The surface that the binder covered on its target, a putative acetyltransferase from Pseudomonadota, consisted of an exposed β-strand edge, the neighbouring sheet face and an adjacent helix. The binder, a 68-residue miniprotein, met it with a helix and a strand. The structures and binding outcomes described here came from prediction, not measurement.

Target sequence: MTAPGIGHWVETNPSDFDDWDALLQLLGDCFAGMEGRIDPPSSLNHLTAADLARKSETGDLFLMRITGRPVACAFGLATPACYHVGKLAVAAPQRGQGMAREILDAAARAAGSHGLTCLEVQTRVELRENHRLFRRLGFSLVAGTSHAGHSRARSLTFRRAL

Starting binder sequence: MTIKIRLPGMSREEAKERIYEILLERILSSPGPSRFEVVTTKRLAPDDPDYDPADPDNGGYTLELRED

Predicted starting complex, target first:
């Protein structure tokens, strides 16, 4: 039997969660370190709590809480080719404790429920630490995409087979 | 189209790092969106000029890469 609490702390689509402002704060805090490092700027600058609530209704929300407060999250979306995981965030005090792996493992189980055999994540070309993180988590670089106003790739897609 | 790349003189971990660097360079230098699949990564075969049977990695790796 597995140790209690490992992999069981990730809540998938928790019905009792409604504090979208706290979740927006988590995302804003986690992505503040990207300011000035990425081009074009992040669309997170325009994200609202209502946007997050809508996103949780159209896809999956993966959430970890400590004393009711969000400390890590991601949003999942089944697409025809692969299960996409976006807005993966872990609060700074909780980093280095395997929470990103736990969230991605929960996403892998959700992907299986949708009949999908891979996970994909995207990160910006400038954020090399994220490239290393995803590679440690079993992802491989597979694609680049551009953004409006740029002909060359500004985002990278990493894929993990399940 | 499949591209074969030789990675002589590398351990498995060195080859993984080099594969990532190769893909990143190709993606960043492409004039538009691109997608790649690593089809195979294998230790060098006995007919390779850099084959080294005393090396646990056979003296390196070969990579097959498909660009979509």
């Amino acid at each position: 039997m597995t140790a209690p609490g490992i992999g069981h702390w990730v809540e998938t689509n928790p019905s009792d969660f409604d504090d979208w402002d706290a979740l927006l704060q988590l995302l804003g805090d986690c992505f503040a370190g990207m300011e000035g490092r990425i081009d074009p700027p992040s669309s997170l600058n325009h994200l609202t709590a209502a946007d997050l609530a809508r996103k949780s209704e159209t896809g999956d929300l993966f959430l970890m809480r400590i004393t009711g407060r969000p400390v890590a999250c991601a949003f999942g979306l089944a697409t025809p080719a692969c299960y996409h995981v976006g807005k993966l965030a872990v609060a700074a005090p909780q980093r280095g404790q395997g929470m990103a792996r736990e969230i991605l493992d929960a996403a892998a189980r959700a992907a299986g429920s949708h009949g999908l055999t891979c996970l994909e994540v995207q990160t910006r070309v400038e954020l090399r630490e994220n490239h290393r993180l995803f590679r440690r988590l079993g992802f491989s670089l597979v694609a680049g995409t551009s953004h409006a106003g740029h002909s060359r790739a500004r985002s990278l897609t990493f894929r993990r087979a399940l | 189209m499949t591209i074969k790349i030789r990675l002589p003189g590398m351990s498995r971990e060195e080859a993984k790092e080099r594969i990532y660097e190769i893909l990143l360079e190709r993606i960043l230098s492409s004039p538009g969106p691109s997608r790649f699949e690593v089809v195979t990564t294998k230790r060098l075969a006995p007919d390779d000029p850099d084959y080294d049977p005393a090396d646990p990695d056979n003296g390196g790796y070969t990579l097959e890469l498909r660009e979509d």

Residues numbered above 100 belong to the target, and all others to the binder. At the start, the binder's first helix lay across L141 and L156 and reached H131 and R135 on the target helix, while its second strand paired with V142 and G144. Each round mutated the working design, the best so far, and was compared with it. Mutations were kept only when computed binding went up.

Round 1 made four helix mutations, E17R, I27H, L28F and S29D. E17 had formed a salt bridge with R135, I27 had rested on L141 and A143, L28 had touched V125, and S29 had made a backbone hydrogen bond to R152. Computed binding went down sharply, with no reliable pose. Placing arginine opposite R135 may have turned attraction into repulsion, though any of the four could have contributed.

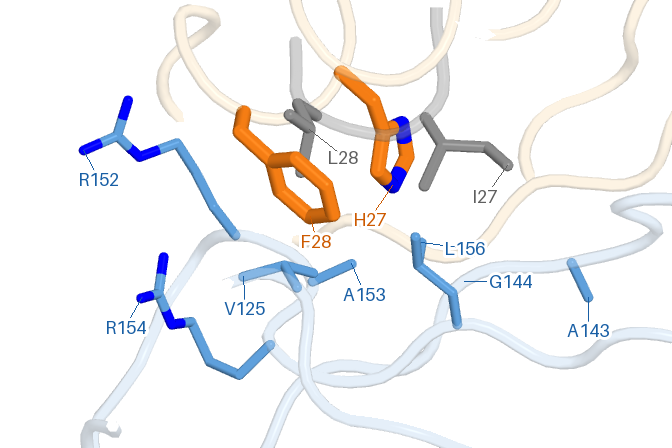
L28F and I27H near V125, A143 and L156, with old side chains gray, new ones orange and target residues blue. Here and below, any dashes link polar atoms that lie close in one sampled model; the discussion ignores those that don't recur across predictions.

Round 2 combined E17Y, Y20D, I27V and the loop mutation G32F. Y20 had hydrogen-bonded to H131 and nestled against H131, R135, L141 and F158. E17 had paired with R135, I27 had covered L141 and A143, and G32 had grazed S151. Computed binding fell steeply, and the binder could not be placed with confidence. A short, charged aspartate was probably a poor substitute for a ring among partly hydrophobic neighbours.

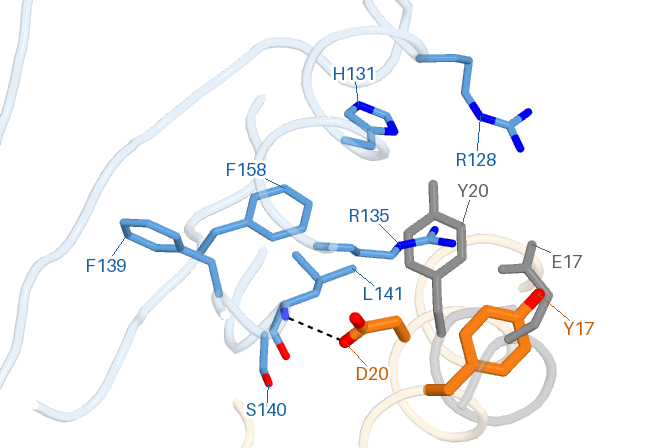
Y20D and E17Y with H131, R135, L141 and F158.

In round 3, Y20N replaced the same ring beside H131, along with K16E, S30A and F36M. K16 and S30 had only brushed R135 and R152, respectively, while F36 had paired with V142. Computed binding went down. M36 preserved the pairing, A30 gained a backbone hydrogen bond to R152, and E16 made no lasting contact. N20 touched only R135, so the lost ring contacts were the likeliest cause.

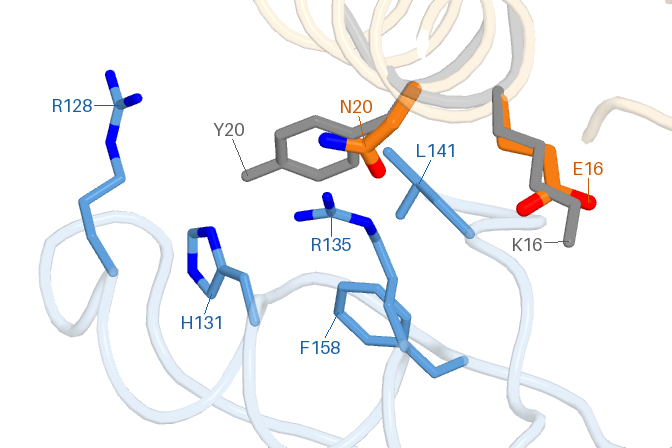
Y20N and K16E near H131, R135 and L141.

Round 4 tested K16Y, L24Y, I27V and S34A. Besides K16 near R135 and I27 on L141 and A143, this altered L24, which had lain on L141 and L156, and S34, which had paired with G144. Computed binding held about level. Y24 reached R128, H131, L156 and the V125 backbone, V27 met G144 and L156, A34 stayed paired, and Y16 remained free. Gains may have offset losses, which included the R35 salt bridge to E120.

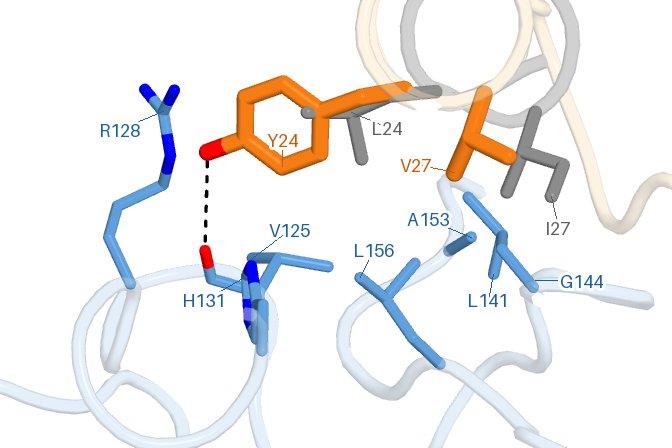
L24Y and I27V among V125, R128, H131 and L156.

Round 5 joined S34A, at the pairing with G144, to E64R, in the third strand and without steady target contact. The result was a drop in computed binding. A34 still paired with G144 and R64 made no lasting contact, so the interface offered no explanation.

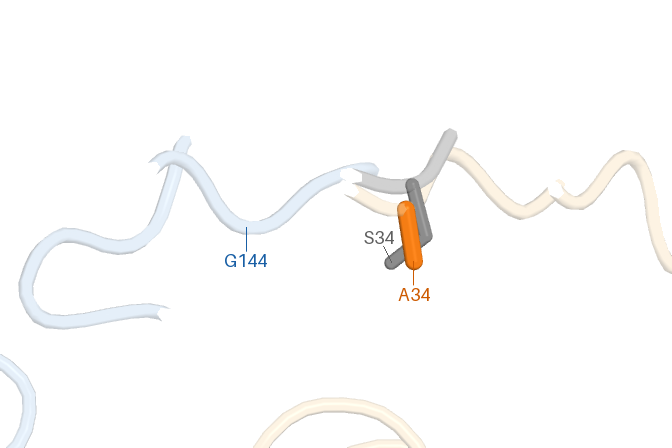
S34A beside G144.

Round 6 introduced Y20S, L23V, L24K and R35A. The three helix residues had all touched L141, and R35 had contacted A143 and E120 while lying near the like charge of R159. Computed binding dropped heavily, leaving no trustworthy pose. Removing a ring and bringing a charge to a hydrophobic patch plausibly did the damage.

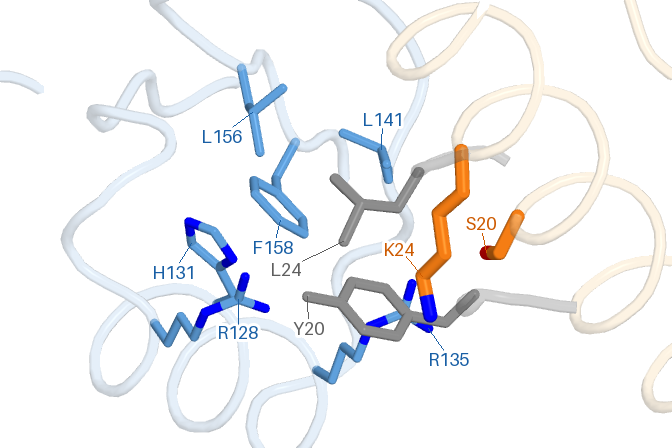
L24K and Y20S near H131, L141 and L156.

In round 7, E17Q neutralized the partner of R135, and S34A again altered the residue paired with G144. Computed binding was essentially unchanged. Q17 hydrogen-bonded to R135, A34 stayed paired, and L28 gained a backbone hydrogen bond to R152. The salt bridge thus seemed replaceable. Since strand pairing uses main-chain atoms, alanine could serve at 34, casting suspicion on E64R in round 5.

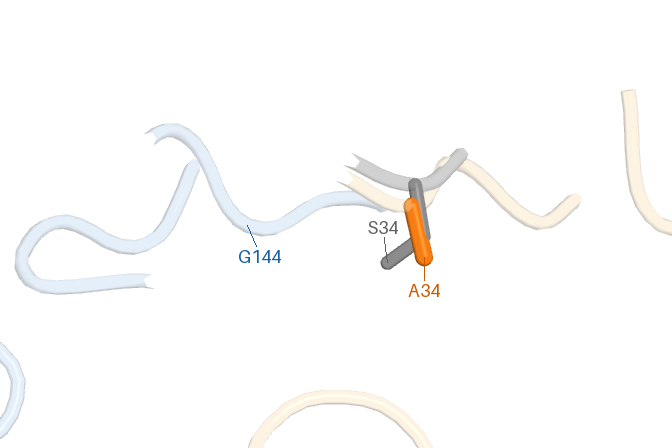
S34A next to G144.

Round 8 brought Y20Q, I27S, S29W and F36I. Y20 and I27 had shared L141, while S29 and F36 had made backbone hydrogen bonds to R152 and V142. Down went computed binding, by a wide margin and without a dependable pose. Two new polar side chains may have left the hydrophobic sheet face poorly covered.

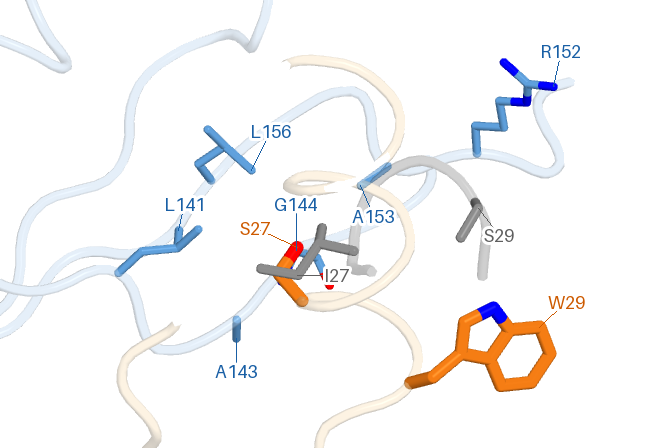
I27S and S29W near L141, A143 and R152.

Round 9 comprised L23W, S29Y, P31E and R35W. L23 had touched L141, S29 had bonded to R152, P31 had skimmed S151 and R152, and R35 had bridged to E120. Computed binding went far down, and no convincing complex emerged. Three new aromatic side chains may have crowded the interface.

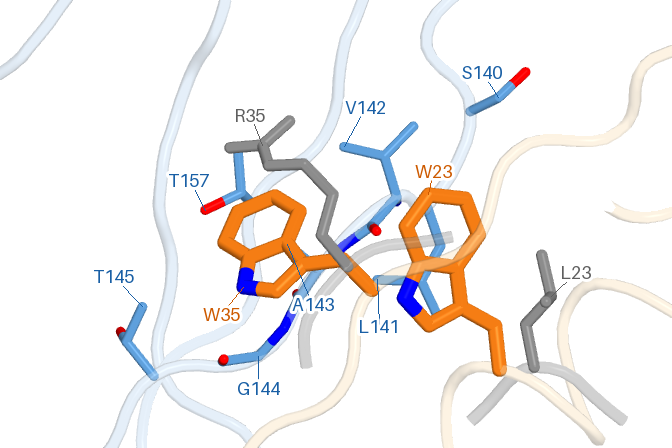
R35W and L23W, laid onto the earlier design's pose, near L141, V142 and A143.

Round 10 applied E17Y, Y20W, I27W and F36W to residues that had engaged R135, H131, L141 and V142, respectively. A large fall in computed binding followed, again with the placement uncertain. So much added bulk probably kept the helix and strand from seating together.

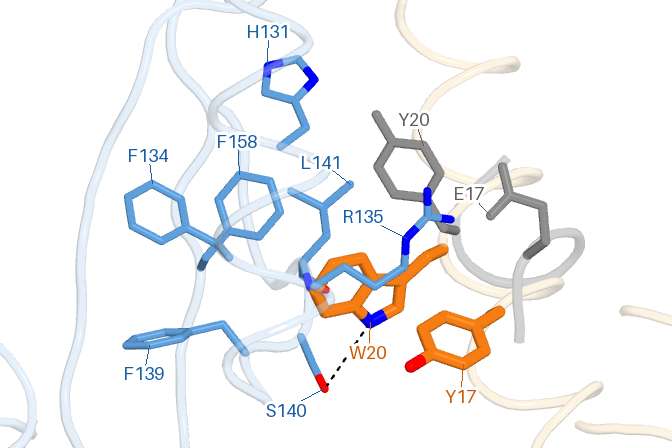
Y20W and E17Y with H131, R135 and F158.

Round 11 put asparagine in place of the ring beside H131 and the leucine on V125, through Y20N and L28N. Computed binding decreased greatly. The binder shifted, with N20 touching only R135 and N28 barely reaching R128 and R152. L24 left L156, and I27 left L141 and A143. New backbone hydrogen bonds, including one from S34 to S146, apparently could not repay the lost hydrophobic packing.

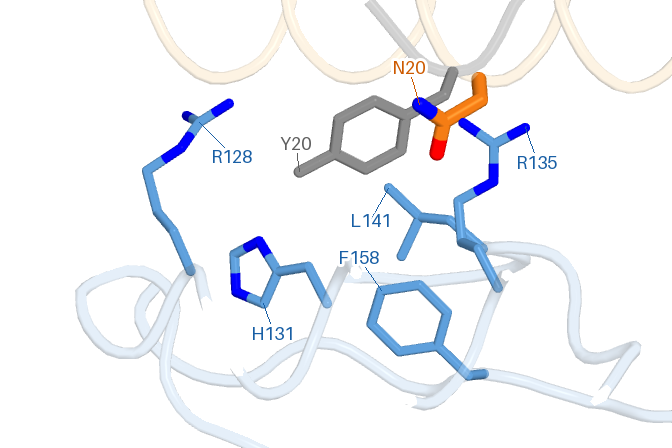
Y20N near H131, R135, L141 and F158.

Round 12 tried L23V and S29E in the helix, where L23 had touched L141 and S29 had bonded to R152. Computed binding went up, and this became the working design. Both contacts survived, and I27 additionally reached G144. The smaller valine may have let the helix settle closer, or glutamate may have suited the arginine-rich surroundings, though no new salt bridge appeared.

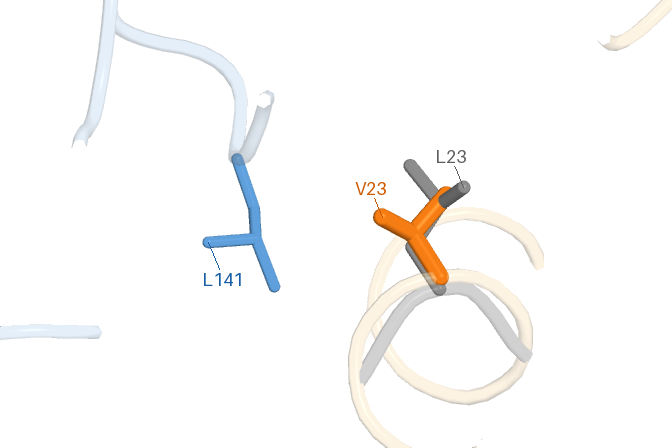
L23V beside L141.

Round 13 added I19T, I27V, S30A and F36V. I19 had lacked steady contact, I27 had covered L141, A143, G144 and L156, S30 had by now made a backbone hydrogen bond to R152, and F36 had paired with V142. Computed binding rose, and all four were carried forward.

The strand pairing slid by two residues, so that S34 met S146, V36 met G144 and V38 met V142. V27 lay against G144, S146 and R154, both V27 and A30 made backbone hydrogen bonds to R154, and T19 grazed L141. L24 moved to V125, while Y20 added L156. The longer pairing, with strand-favoring valine at 36, may explain the gain, but no single mutation could be credited.

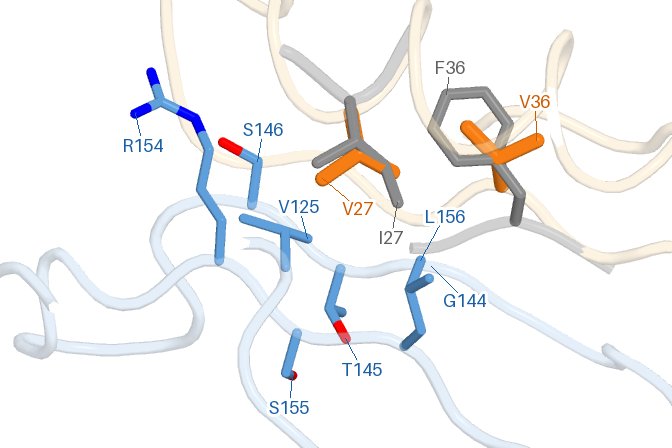
I27V and F36V near G144, S146 and R154, with the old binder laid onto the new pose.

Round 14 made Y20F and L28F, removing the hydroxyl from the ring bonded to H131 and enlarging the residue on V125. Computed binding sank a long way. F20 retained H131 and L156 but lost the hydrogen bond, along with R135, L141 and F158. F28 touched V125 and R154. The hydroxyl may have positioned the ring, although bulk at 28 could also have displaced the helix.

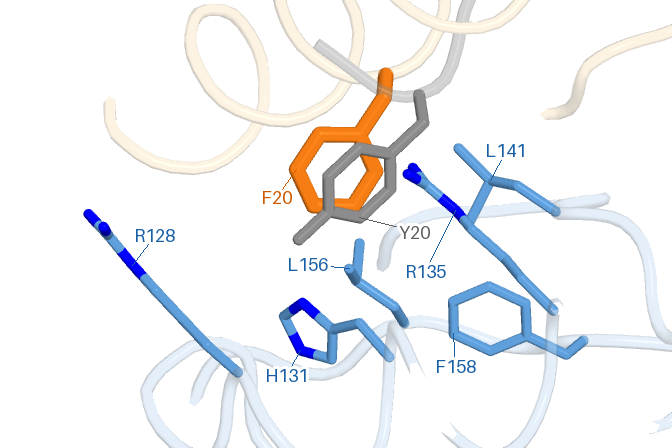
Y20F among H131, R135, L156 and F158.

Round 15 concerned A54S in a loop and D68T at the chain's end, where neither residue had made steady target contact. Computed binding hardly moved. The replacements also stayed clear of the target, which probably explains the indifference.

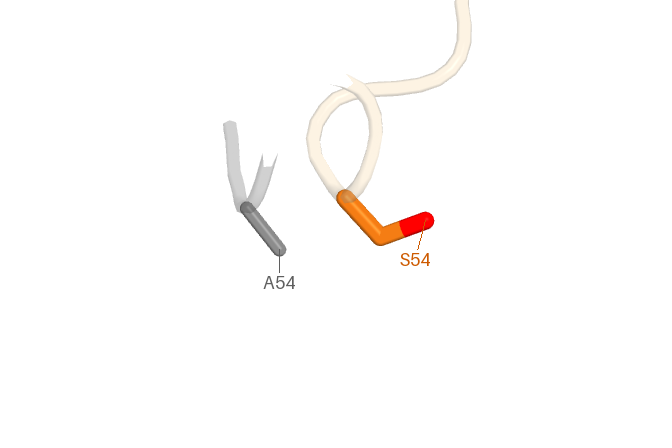
A54S, with no target residue close enough to be drawn.

In round 16, Y20W enlarged the ring beside H131, and P33S replaced a loop proline that had brushed S146 and H147. Computed binding went down markedly. W20 still hydrogen-bonded to H131 and touched L141 and L156, but exchanged R135 and F158 for R128. S33 bonded to the A148 backbone. A hydrogen bond to H131 was apparently not enough, and either ring shape or a loosened loop may have been responsible.

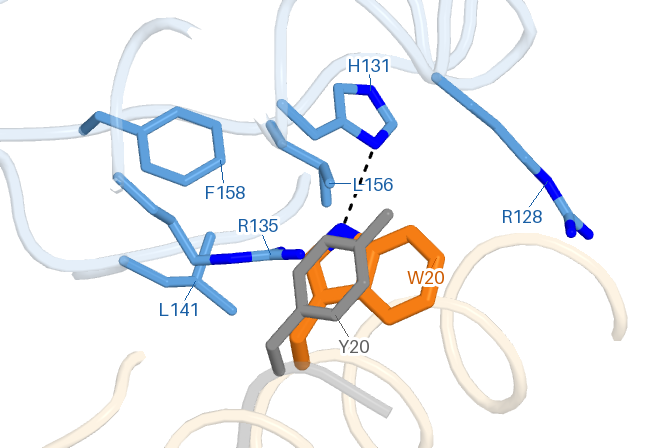
Y20W among R128, H131, L141 and L156.

Round 17 examined K16Q, E17Y, V27T and V38F. K16 had grazed S140, E17 had bridged to R135, V27 had lain on G144, S146 and R154, and V38 had paired with V142. Computed binding stayed much the same. Q16 made no steady contact, and Y17 leaned on R135 as Y20 let go of it. T27 touched G144 and T145 and kept the bond to R154, while F38 stayed paired. Threonine's valine-like shape and the intact backbone bonds likely made these changes tolerable.

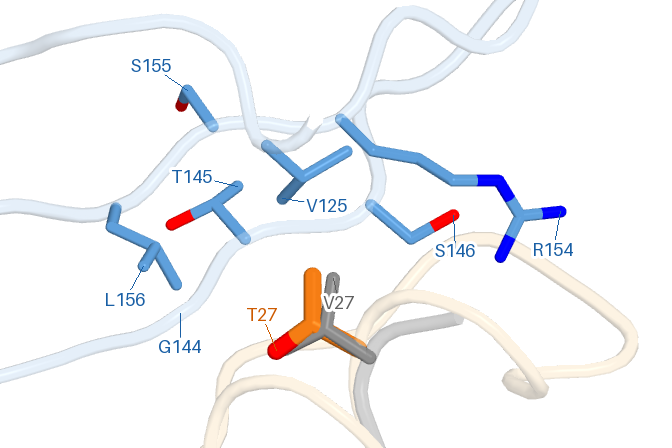
V27T near G144, T145, S146 and R154.

Round 18 used V23L, V27S, L28R and V38I, at residues that had touched L141, G144, V125 and V142, respectively. There was a steep decline in computed binding. L23 added A143 and I38 added L141, but S27 made only backbone hydrogen bonds, to S146 and R154. R28 bonded to R154 through the backbone yet left V125 and sat near R128. Lost packing and charge repulsion were plausible causes.

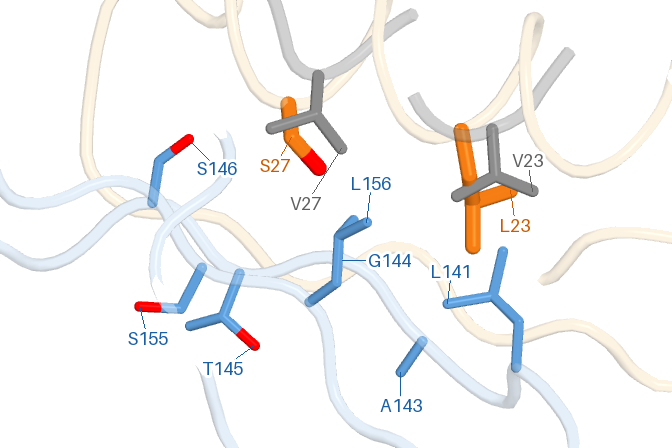
V27S and V23L near L141, A143, G144 and S146.

The best design overall came from round 13 and carried I19T, L23V, I27V, S29E, S30A and F36V. Its computed binding was far above that of the start, with a confidently modelled interface.

Final binder sequence: MTIKIRLPGMSREEAKERTYEIVLERVLEAPGPSRVEVVTTKRLAPDDPDYDPADPDNGGYTLELRED

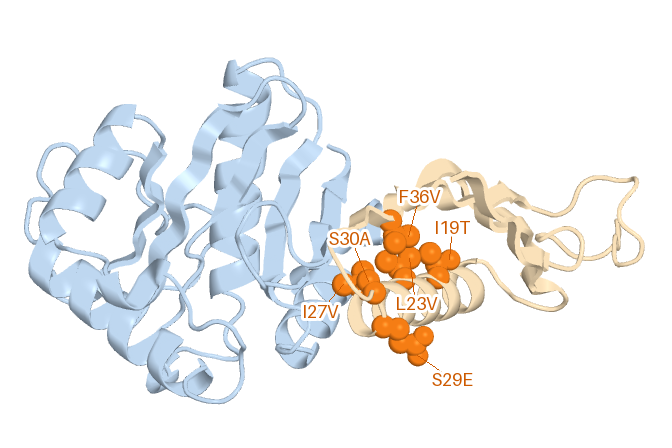
The final complex, with the target pale blue, the binder pale orange and side chains that differ from the start as orange spheres.

For this target, the predictions favored tyrosine at binder position 20, hydrogen-bonded to H131 and packed against R135, L141, L156 and F158. Computed binding fell in every variant that replaced it, although other mutations always came along. They also favored modest hydrophobic side chains along the helix, with valine at 23 on L141, leucines at 24 and 28 on V125, and valine or similarly shaped threonine at 27 over G144.

Positions 34, 36 and 38 supplied backbone pairing with S146, G144 and V142, and seemed less particular about side chains. Position 17 accepted glutamate, glutamine or tyrosine opposite R135. The predictions argued against positive charges facing the target's arginines, small polar replacements that gave up hydrophobic packing, and several bulky rings added at once.